Interface variants of a minibinder against an ArnR1-like winged helix-turn-helix protein

The binder covers a mostly helical surface of an ArnR1-like winged helix-turn-helix domain-containing protein from Nitrososphaerota. This surface mixes leucine, isoleucine, valine and tyrosine side chains with polar and charged ones. All structures and outcomes described here are computed predictions, and none is a laboratory measurement.

Target sequence: MKKRSSPDIIATILEAANGGIGKTRLLTKANLTSTQLKKYVNLLLEKQLLAQCQDRSSNHATYKTTGLGLQYLALYNSIRSVTYINA

Starting binder, 72 residues: MRATLFKIIRIVFSMVRLIAGPSKMGRKYGRRLKKVYDYLVNNDVSDKEFAQLLLRVLKIIMELLMEPPDNQ

Co-folded model of the target and the binder:
């Protein structure tokens, strides 16, 4: 299996979570194992790029990209745009 | 090209401040980023060098994100 870089994985998660997303859809959208997703989500929550929202009436957690996470996406896309031009 | 790189570096400085604040971690990654900034100010940067500097900036932010919280 070809390995995506950590910056690419993080960008995918933050893009998917921009409008809020549940764990199951995030696994599918990011094409990650449960173990990988747990690792990256915990890292992003810790560094405040992602926020966790819990519905009080259910056990479903949703994840939503923060303003800091949107700054990361802006940075990531700017770098990708420039490297595409040079490639 | 230089304008774009300066904008990116400014965004990364903001992220370092927000993630790490005035901590040892913030100073560590802030100094590394300042070295890239100083190099850009003092040199003409070729297209090849521009891409290398962008990748270095990305590496700085990725290392900050991977930094264990007990290093603060």
């Amino acid at each position: 299996m070809k390995k995506r870089s950590s910056p690419d994985i993080i960008a995918t998660i933050l893009e998917a979570a921009n409008g809020g997303i549940g764990k199951t859809r995030l696994l599918t959208k990011a094409n990650l194992t449960s173990t990988q997703l747990k690792k990256y989500v915990n890292l992003l929550l810790e560094k405040q790029l992602l926020a966790q929202c819990q519905d009080r009436s259910s056990n479903h957690a949703t994840y939503k990209t923060t303003g800091l996470g949107l700054q990361y996406l802006a940075l990531y896309n700017s770098i990708r745009s420039v490297t595409y031009i040079n490639a | 090209m230089r304008a774009t790189l300066f904008k990116i570096i400014r965004i990364v400085f903001s992220m370092v401040r927000l993630i790490a604040g005035p901590s040892k971690m913030g100073r560590k990654y802030g100094r590394r980023l300042k070295k890239v900034y100083d190099y850009l100010v003092n040199n003409d940067v070729s297209d090849k060098e521009f891409a290398q500097l962008l990748l270095r900036v990305l590496k700085i932010i990725m290392e900050l994100l991977m930094e264990p919280p007990d290093n603060q």

The binder engages the target mainly through its helices 1 and 3 and the loop after helix 3. Each candidate adds binder mutations to the template, the best design so far, and is compared with it.

Candidate 1 is p.Leu54Tyr + p.Met66Arg, both in helix 3, where Leu54 rests on target Ile79 and Val82 and Met66 on target Leu43. The modelled interface deteriorates sharply, and the starting design remains the template. No reliable binding pose emerges. Bulk at 54 or charge beside a target leucine could be responsible.

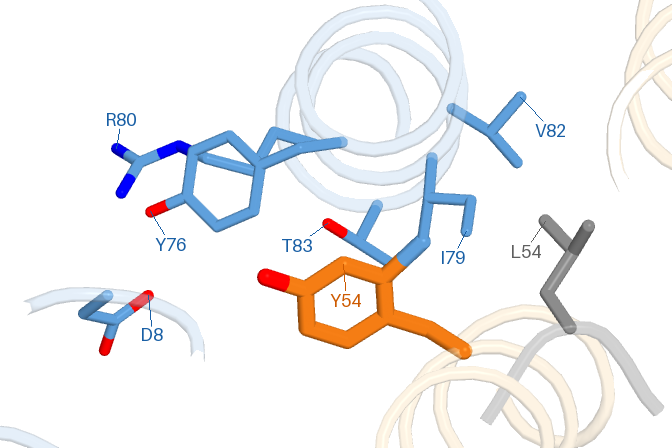
The p.Leu54Tyr site with target Ile79, Val82 and Thr83, showing the old side chain in gray, the new one in orange and target residues in blue. These views use one predicted model apiece and draw its polar contacts as dashes; only those that persist from model to model count as bonds in the text.

Candidate 2, p.Leu18Gln + p.Met66Tyr, replaces a helix 1 leucine touching target Leu68 and the methionine on target Leu43. The modelled interface improves, and both mutations enter the template. Gln18 keeps the Leu68 contact and hydrogen bonds to target Gln71, while Tyr66 retains Leu43 and adds packing and a hydrogen bond with target Ser6. Either may help by adding a polar partner without giving up its packing.

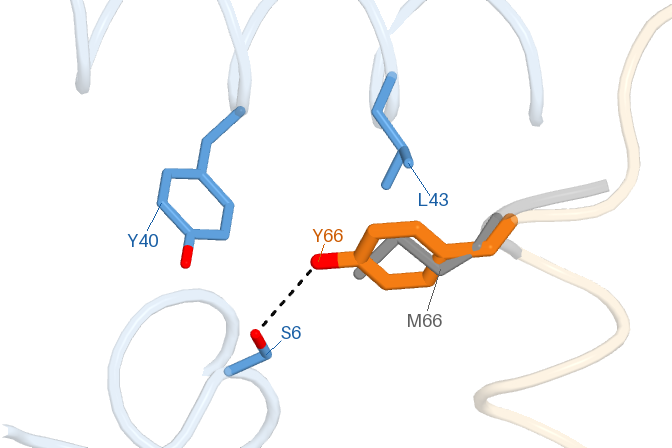
The p.Met66Tyr site with target Ser6, Tyr40 and Leu43.

In candidate 3, p.Ser14His + p.Tyr66Leu, the old residues are a helix 1 serine grazing target Gln71 and the tyrosine on target Ser6 and Leu43. The modelled interface deteriorates, so neither mutation is kept. His14 stays marginal, Leu66 reaches only Leu43, and binder Gln18 loses its bond to Gln71. The lost hydrogen bonds and shorter reach at 66 are plausible causes.

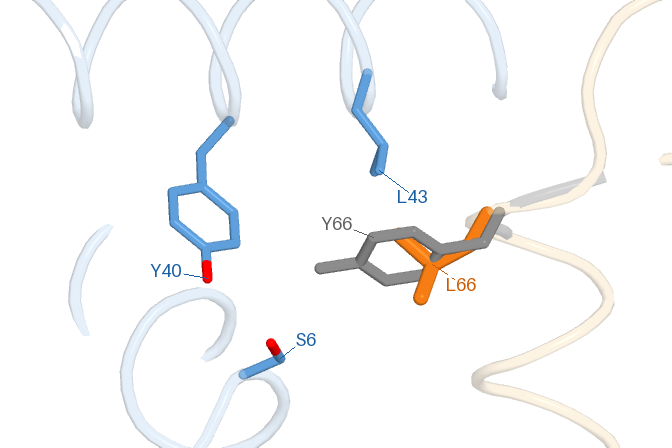
Target Ser6, Tyr40 and Leu43 around p.Tyr66Leu.

Candidate 4 carries p.Ile19Arg + p.Leu55Glu. Ile19 in helix 1 lies against target Lys47, Leu49 and Leu68, and Leu55 in helix 3 against target Thr83. The modelled interface deteriorates severely, leaving the template unchanged. The binder cannot be placed with confidence. Arginine may be ill suited to a site between leucines and a lysine, although the glutamate could also contribute.

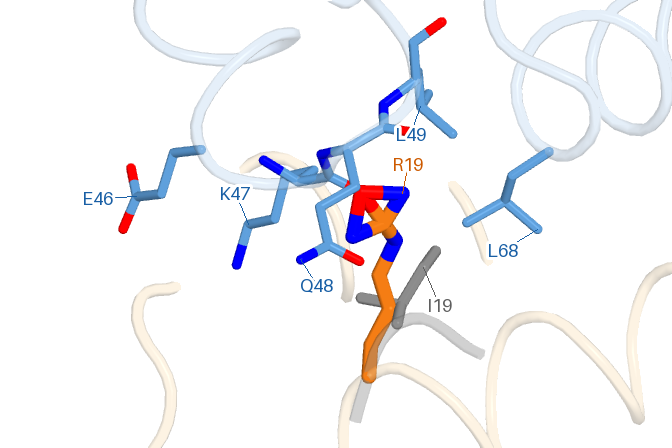
The p.Ile19Arg site with target Lys47, Leu49 and Leu68.

Candidate 5, p.Ile19Tyr + p.Leu54Tyr, alters the same isoleucine and the leucine on target Ile79 and Val82. The modelled interface deteriorates greatly, and the pair is dropped. With no dependable pose to inspect, crowding by the larger rings is only a possibility.

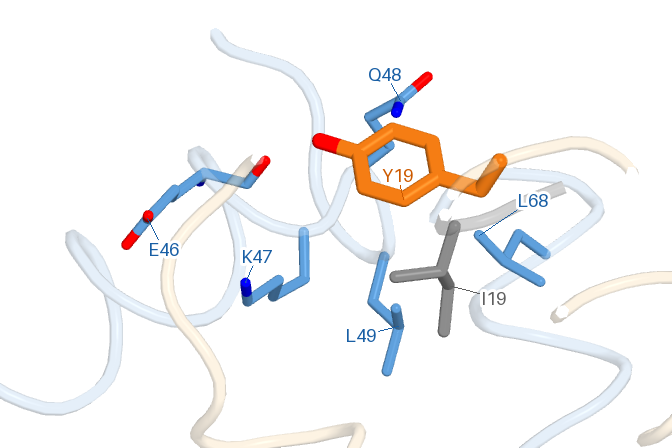
The p.Ile19Tyr variant laid onto the template's pose, with target Lys47, Leu49 and Leu68.

Candidate 6 makes p.Met15Tyr + p.Gln18Ile in helix 1. Met15 sits among target Leu68, Gln71 and Tyr72, and Gln18 touches Leu68 and bonds to Gln71. The modelled interface deteriorates sharply, and the template stands. The pose is again uncertain. A rigid ring may not fit where methionine does, and isoleucine cannot supply the side-chain hydrogen bond.

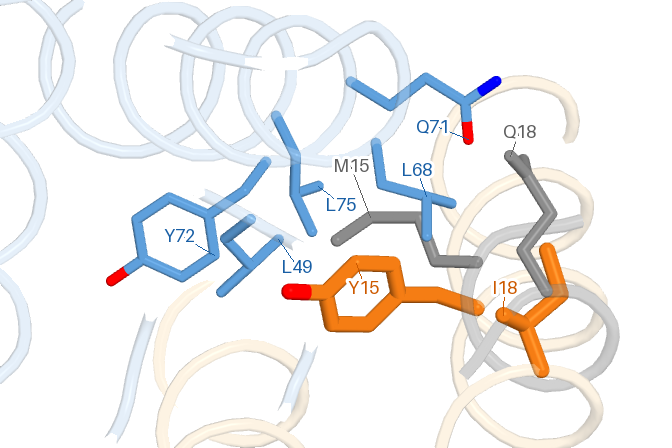
The p.Met15Tyr + p.Gln18Ile sites with target Leu68, Gln71 and Tyr72.

Candidate 7 is p.Val12Ala + p.Tyr66Phe. Val12 in helix 1 contacts target Leu75, while Tyr66 covers target Ser6 and Leu43 and bonds to the serine. The modelled interface improves greatly, making this the template. Phe66 keeps both packing partners, so the hydroxyl appears dispensable. Ala12 only grazes Leu75, but binder Ile8 and Ile11 now meet that leucine, and Ile8 also reaches target Ile79. The smaller residue may let helix 1 settle closer, though neither mutation is tested alone.

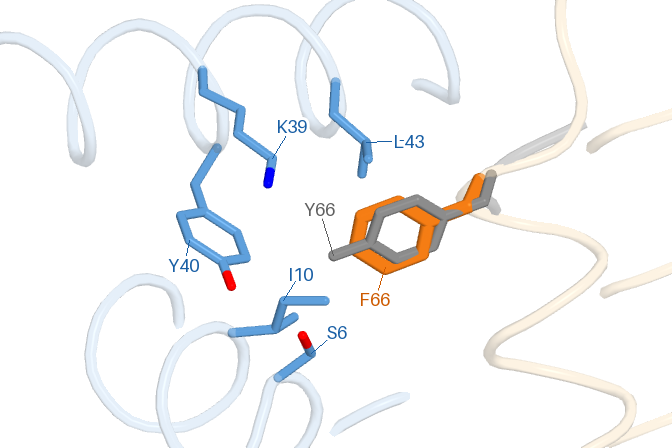
The p.Tyr66Phe site with target Ser6, Ile10, Tyr40 and Leu43.

Candidate 8, p.Ala51Val + p.Leu55Tyr, changes helix 3 where Ala51 skims target Thr83 and Leu55 contacts target Thr83 and Ile85. The modelled interface is essentially unchanged, and the template is retained. Both new residues lie against Thr83, but Tyr55 misses Ile85, so a small gain and loss may cancel.

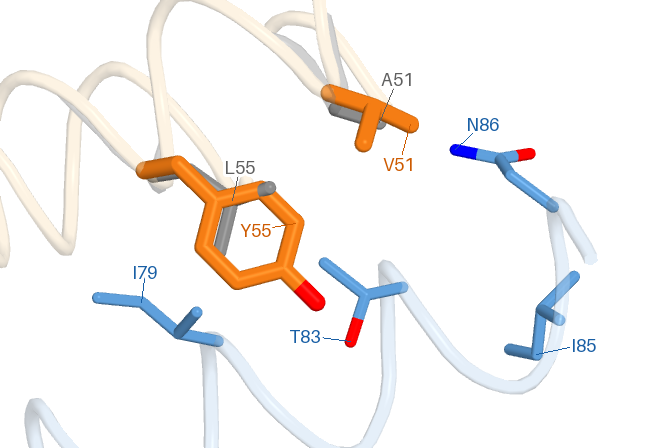
Target Ile79, Thr83 and Ile85 beside p.Ala51Val + p.Leu55Tyr.

Candidate 9 introduces p.Phe50Ile + p.Leu54Ala in helix 3. Phe50 has no consistent partner in this template, whereas Leu54 touches target Ile79, Val82 and Thr83. The modelled interface improves, and both mutations are carried forward. Ala54 keeps only Ile79 and Ile50 brushes Val82, yet binder Met1 and Thr4 now reach Val82, and binder Ile11 meets target Ala74. Less bulk on helix 3 probably makes room for the start of helix 1.

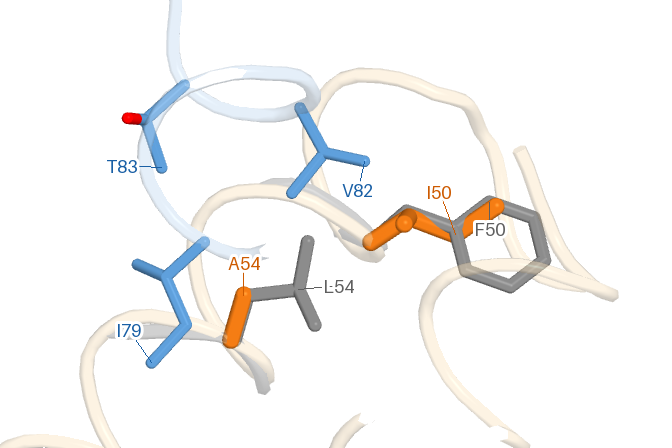
The p.Phe50Ile + p.Leu54Ala sites with target Ile79, Val82 and Thr83.

Candidate 10, p.Met1Tyr + p.Pro68Tyr, involves two loop residues, Met1 on target Val82 and Pro68 in faint contact with target Lys47. The modelled interface deteriorates, and neither is adopted. Tyr1 touches target Val82 and Ile85, Tyr68 finds no stable partner, and binder Pro69 leaves target Glu46. Removing a proline may loosen that loop.

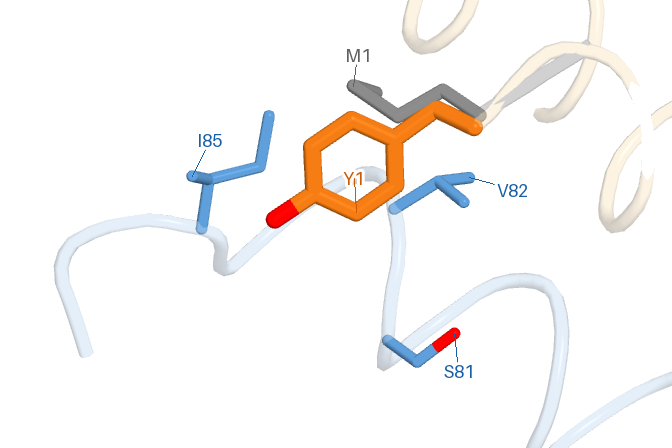
The p.Met1Tyr site with target Ser81, Val82 and Ile85.

Candidate 11 combines p.Leu55Arg + p.Leu65Phe in helix 3. Leu55 rests on target Thr83, and Leu65 on target Lys47, Leu49 and Tyr72. The modelled interface holds about level, so the template stays. Arg55 still touches Thr83, and Phe65 trades Lys47 for target Ile10. Both positions seem to allow some variation.

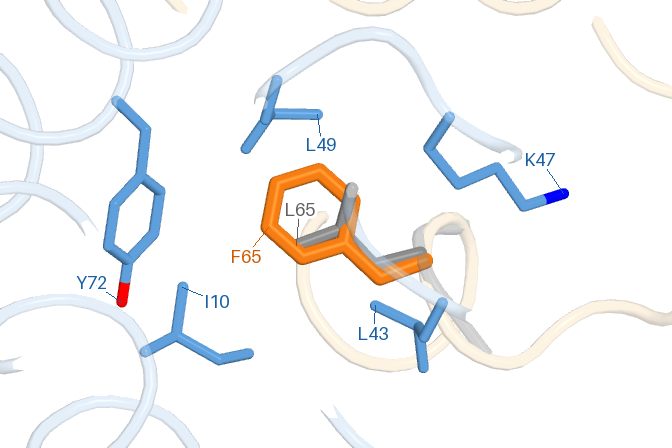
Target Ile10, Lys47, Leu49 and Tyr72 around p.Leu65Phe.

In candidate 12, p.Gln18Lys + p.Val57Thr, the glutamine touches target Leu68 and bonds to target Gln71, while the helix 3 valine scarcely reaches target Leu75. The modelled interface changes little, and the template is kept. Lys18 preserves both interactions, suggesting that another long polar side chain can serve. Thr57 makes no lasting contact.

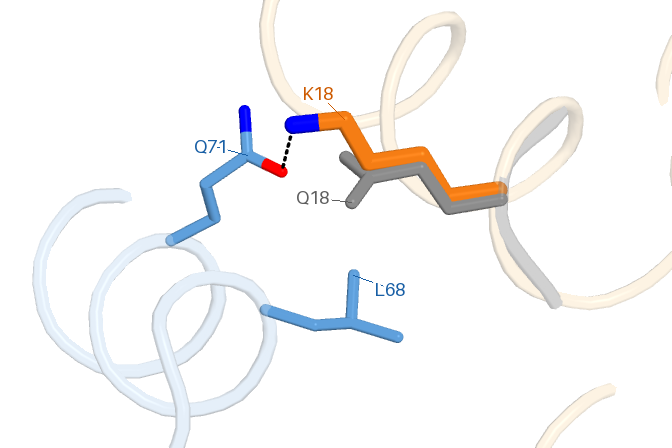
The p.Gln18Lys site with target Leu68 and Gln71.

Candidate 13 is p.Ile8Tyr + p.Pro69His. Ile8 in helix 1 fits against target Leu75, Ser78 and Ile79, and loop residue Pro69 against target Glu46. The modelled interface deteriorates severely, and the pair is set aside. Tyr8 keeps its partners and bonds to the Ser78 backbone, but binder Thr4 loses target Val82, and binder Ile11 loses target Ala74 and Leu75. His69 only brushes target Glu46 and Lys47. The tyrosine may prop helix 1 away from the surface.

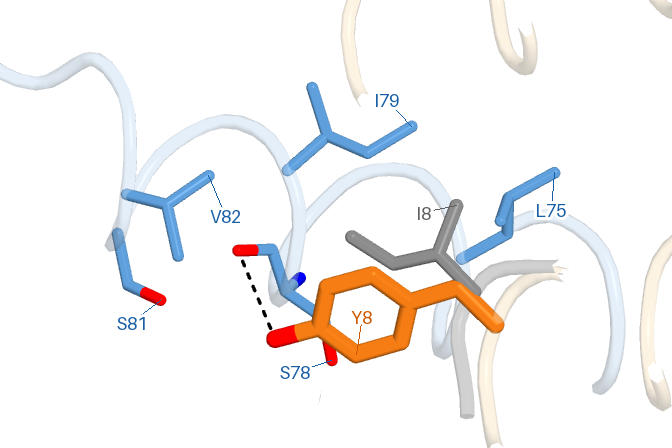
The p.Ile8Tyr site with target Leu75, Ser78 and Ile79.

Candidate 14, p.Thr4Trp + p.Leu65Tyr, replaces the helix 1 threonine on target Val82 and the leucine on target Lys47, Leu49 and Tyr72. The modelled interface deteriorates sharply, and the template stands. Trp4 adds target Ile79 and Ser78, bonding to the latter, but binder Tyr65 and Ile61 both lack contact with Tyr72. Binder Ile11 and Ala51 also lose packing. Bulk at 4 or a hydroxyl in the mostly nonpolar site at 65 may shift the helices.

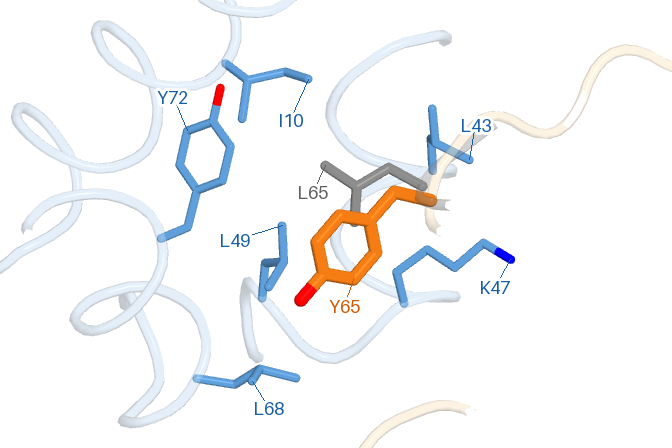
Target Lys47, Leu49 and Tyr72 beside p.Leu65Tyr.

Candidate 15 carries p.Ala54Tyr + p.Phe66His, where Ala54 touches target Ile79 and Phe66 covers target Ser6 and Leu43. The modelled interface deteriorates, and neither mutation is retained. Tyr54 gains target Val82 as binder Met1 and Thr4 lose it, consistent with competition for that space. His66 keeps Leu43 and bonds to Ser6, but its smaller, more polar ring no longer packs against the serine.

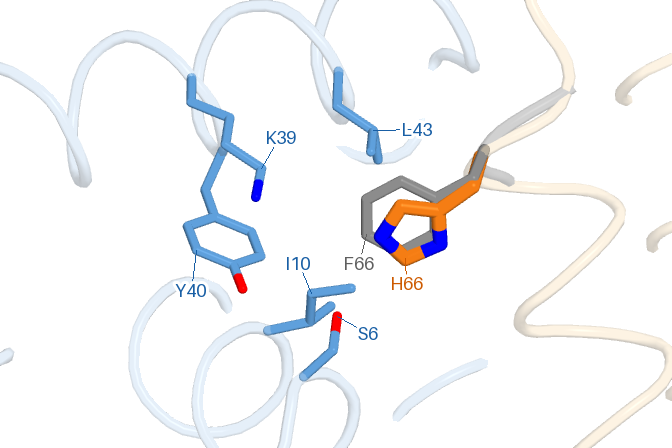
The p.Phe66His site with target Ser6, Tyr40 and Leu43.

Candidate 16 makes p.Ile19Met + p.Leu64Asp. In this template Ile19 contacts target Leu68, and Leu64 in helix 3 grazes target Lys47. The modelled interface deteriorates, leaving the template in place. Met19 moves to target Leu49, Asp64 bonds through its backbone to Lys47, and binder Leu65 exchanges target Tyr72 for Leu43. The rearranged packing may cost more than the bond provides.

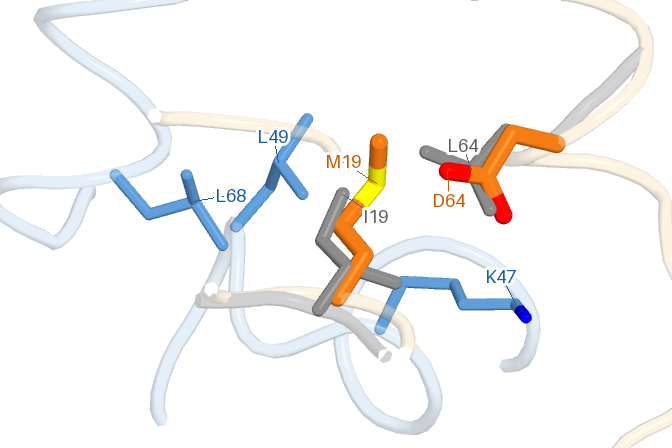
The p.Ile19Met + p.Leu64Asp sites with target Lys47, Leu49 and Leu68.

Candidate 17, p.Leu64His + p.Glu67Gln, concerns target Lys47, which Leu64 skims and loop residue Glu67 engages through a backbone hydrogen bond. The modelled interface deteriorates, and the pair is dropped. Both interactions persist, while binder Ile19 loses target Leu68 and binder Ile61 loses target Tyr72. Contacts at the mutated sites do not explain the result.

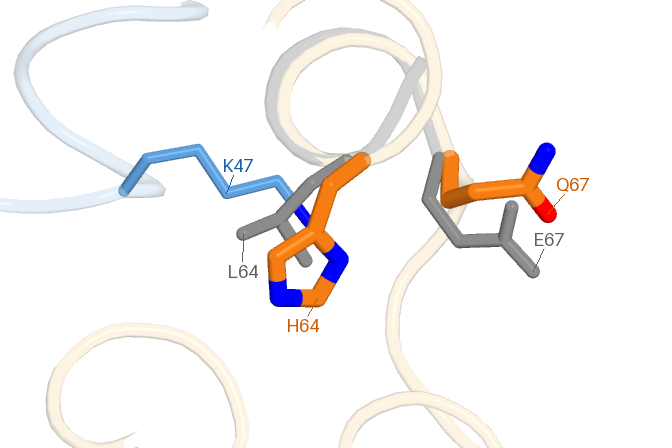
Target Lys47 beside p.Leu64His + p.Glu67Gln.

Candidate 18 is p.Leu58Phe + p.Leu65Phe in helix 3. Leu58 spans target Pro7 and Ile79, and Leu65 touches target Lys47, Leu49 and Tyr72. The modelled interface deteriorates greatly, so the template remains. Phe58 adds target Tyr72, Leu75 and Tyr76, but binder Ala54, Ile61 and Met62 lose packing, and Phe65 misses Lys47. Because Phe65 is tolerated in candidate 11, overfilling at 58 is the likelier cause.

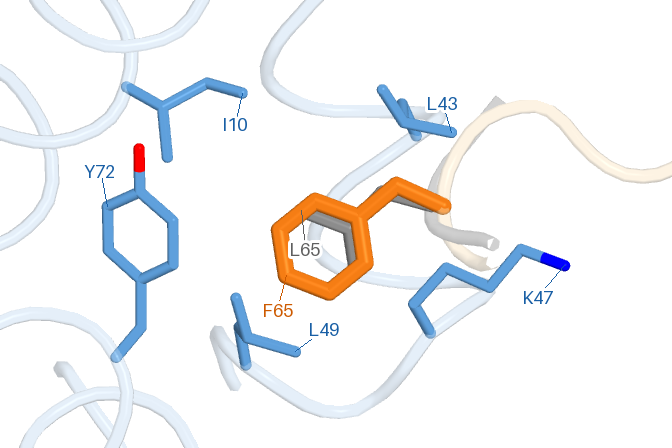
The p.Leu65Phe site with target Ile10, Lys47, Leu49 and Tyr72.

Candidate 19, p.Met62Arg + p.Pro69Ala, replaces the helix 3 methionine on target Pro7, Ile10 and Tyr72 and the proline on target Glu46. The modelled interface stays about the same, and the template is kept. Arg62 retains only Pro7, and binder Ser14 loses a hydrogen bond to target Gln71. A new backbone bond from Ala69 to Glu46 may compensate.

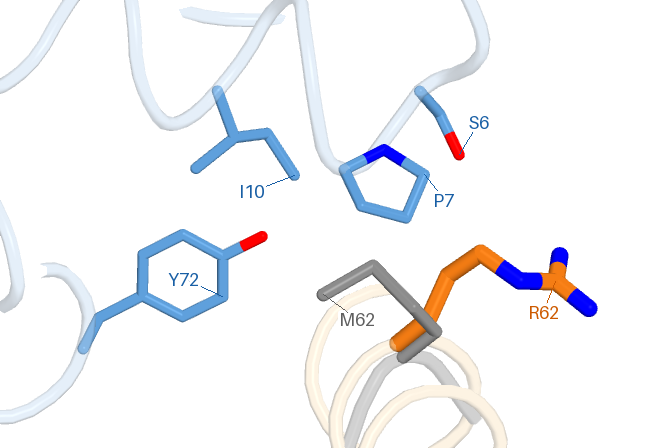
The p.Met62Arg site with target Pro7, Ile10 and Tyr72.

The best design overall is candidate 9, which differs from the start by p.Val12Ala + p.Leu18Gln + p.Phe50Ile + p.Leu54Ala + p.Met66Phe. Its modelled interface is greatly improved over the start and is predicted with confidence.

Final binder: MRATLFKIIRIAFSMVRQIAGPSKMGRKYGRRLKKVYDYLVNNDVSDKEIAQLALRVLKIIMELLFEPPDNQ

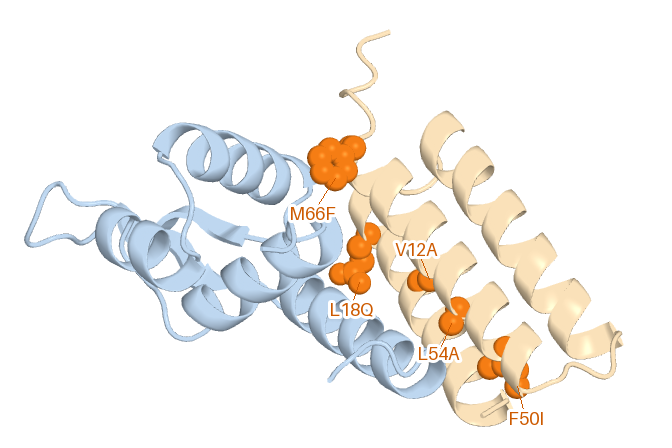
The whole final complex, with the target in pale blue, the binder in pale orange and side chains that differ from the start as orange spheres.

Against this target, the predictions favor two closely seated helices with medium-sized nonpolar side chains. On binder helix 1, Ile8 and Ile11 share target Leu75, while Met15 and Ile19 cover target Leu68. On helix 3, Leu58 spans target Pro7 and Ile79, and binder Ile61, Met62 and Leu65 gather around target Tyr72. The favored combination also has alanine at binder positions 12 and 54, phenylalanine at 66 over target Ser6 and Leu43, and a long polar residue at 18 bonding to target Gln71. In the binder's loop, the Glu67 backbone and Pro69 hold target Lys47 and Glu46.

Binder positions 51, 55, 57 and 62 appear to accept some substitutions. The predictions disfavor candidates with large aromatic rings at 4, 8, 15, 54 or 58, tyrosine at 65, or any tested replacement of Ile19 or Leu64, although paired mutations make each assignment an inference. In particular, they argue against a larger side chain that gains contacts of its own while its neighbors lose theirs.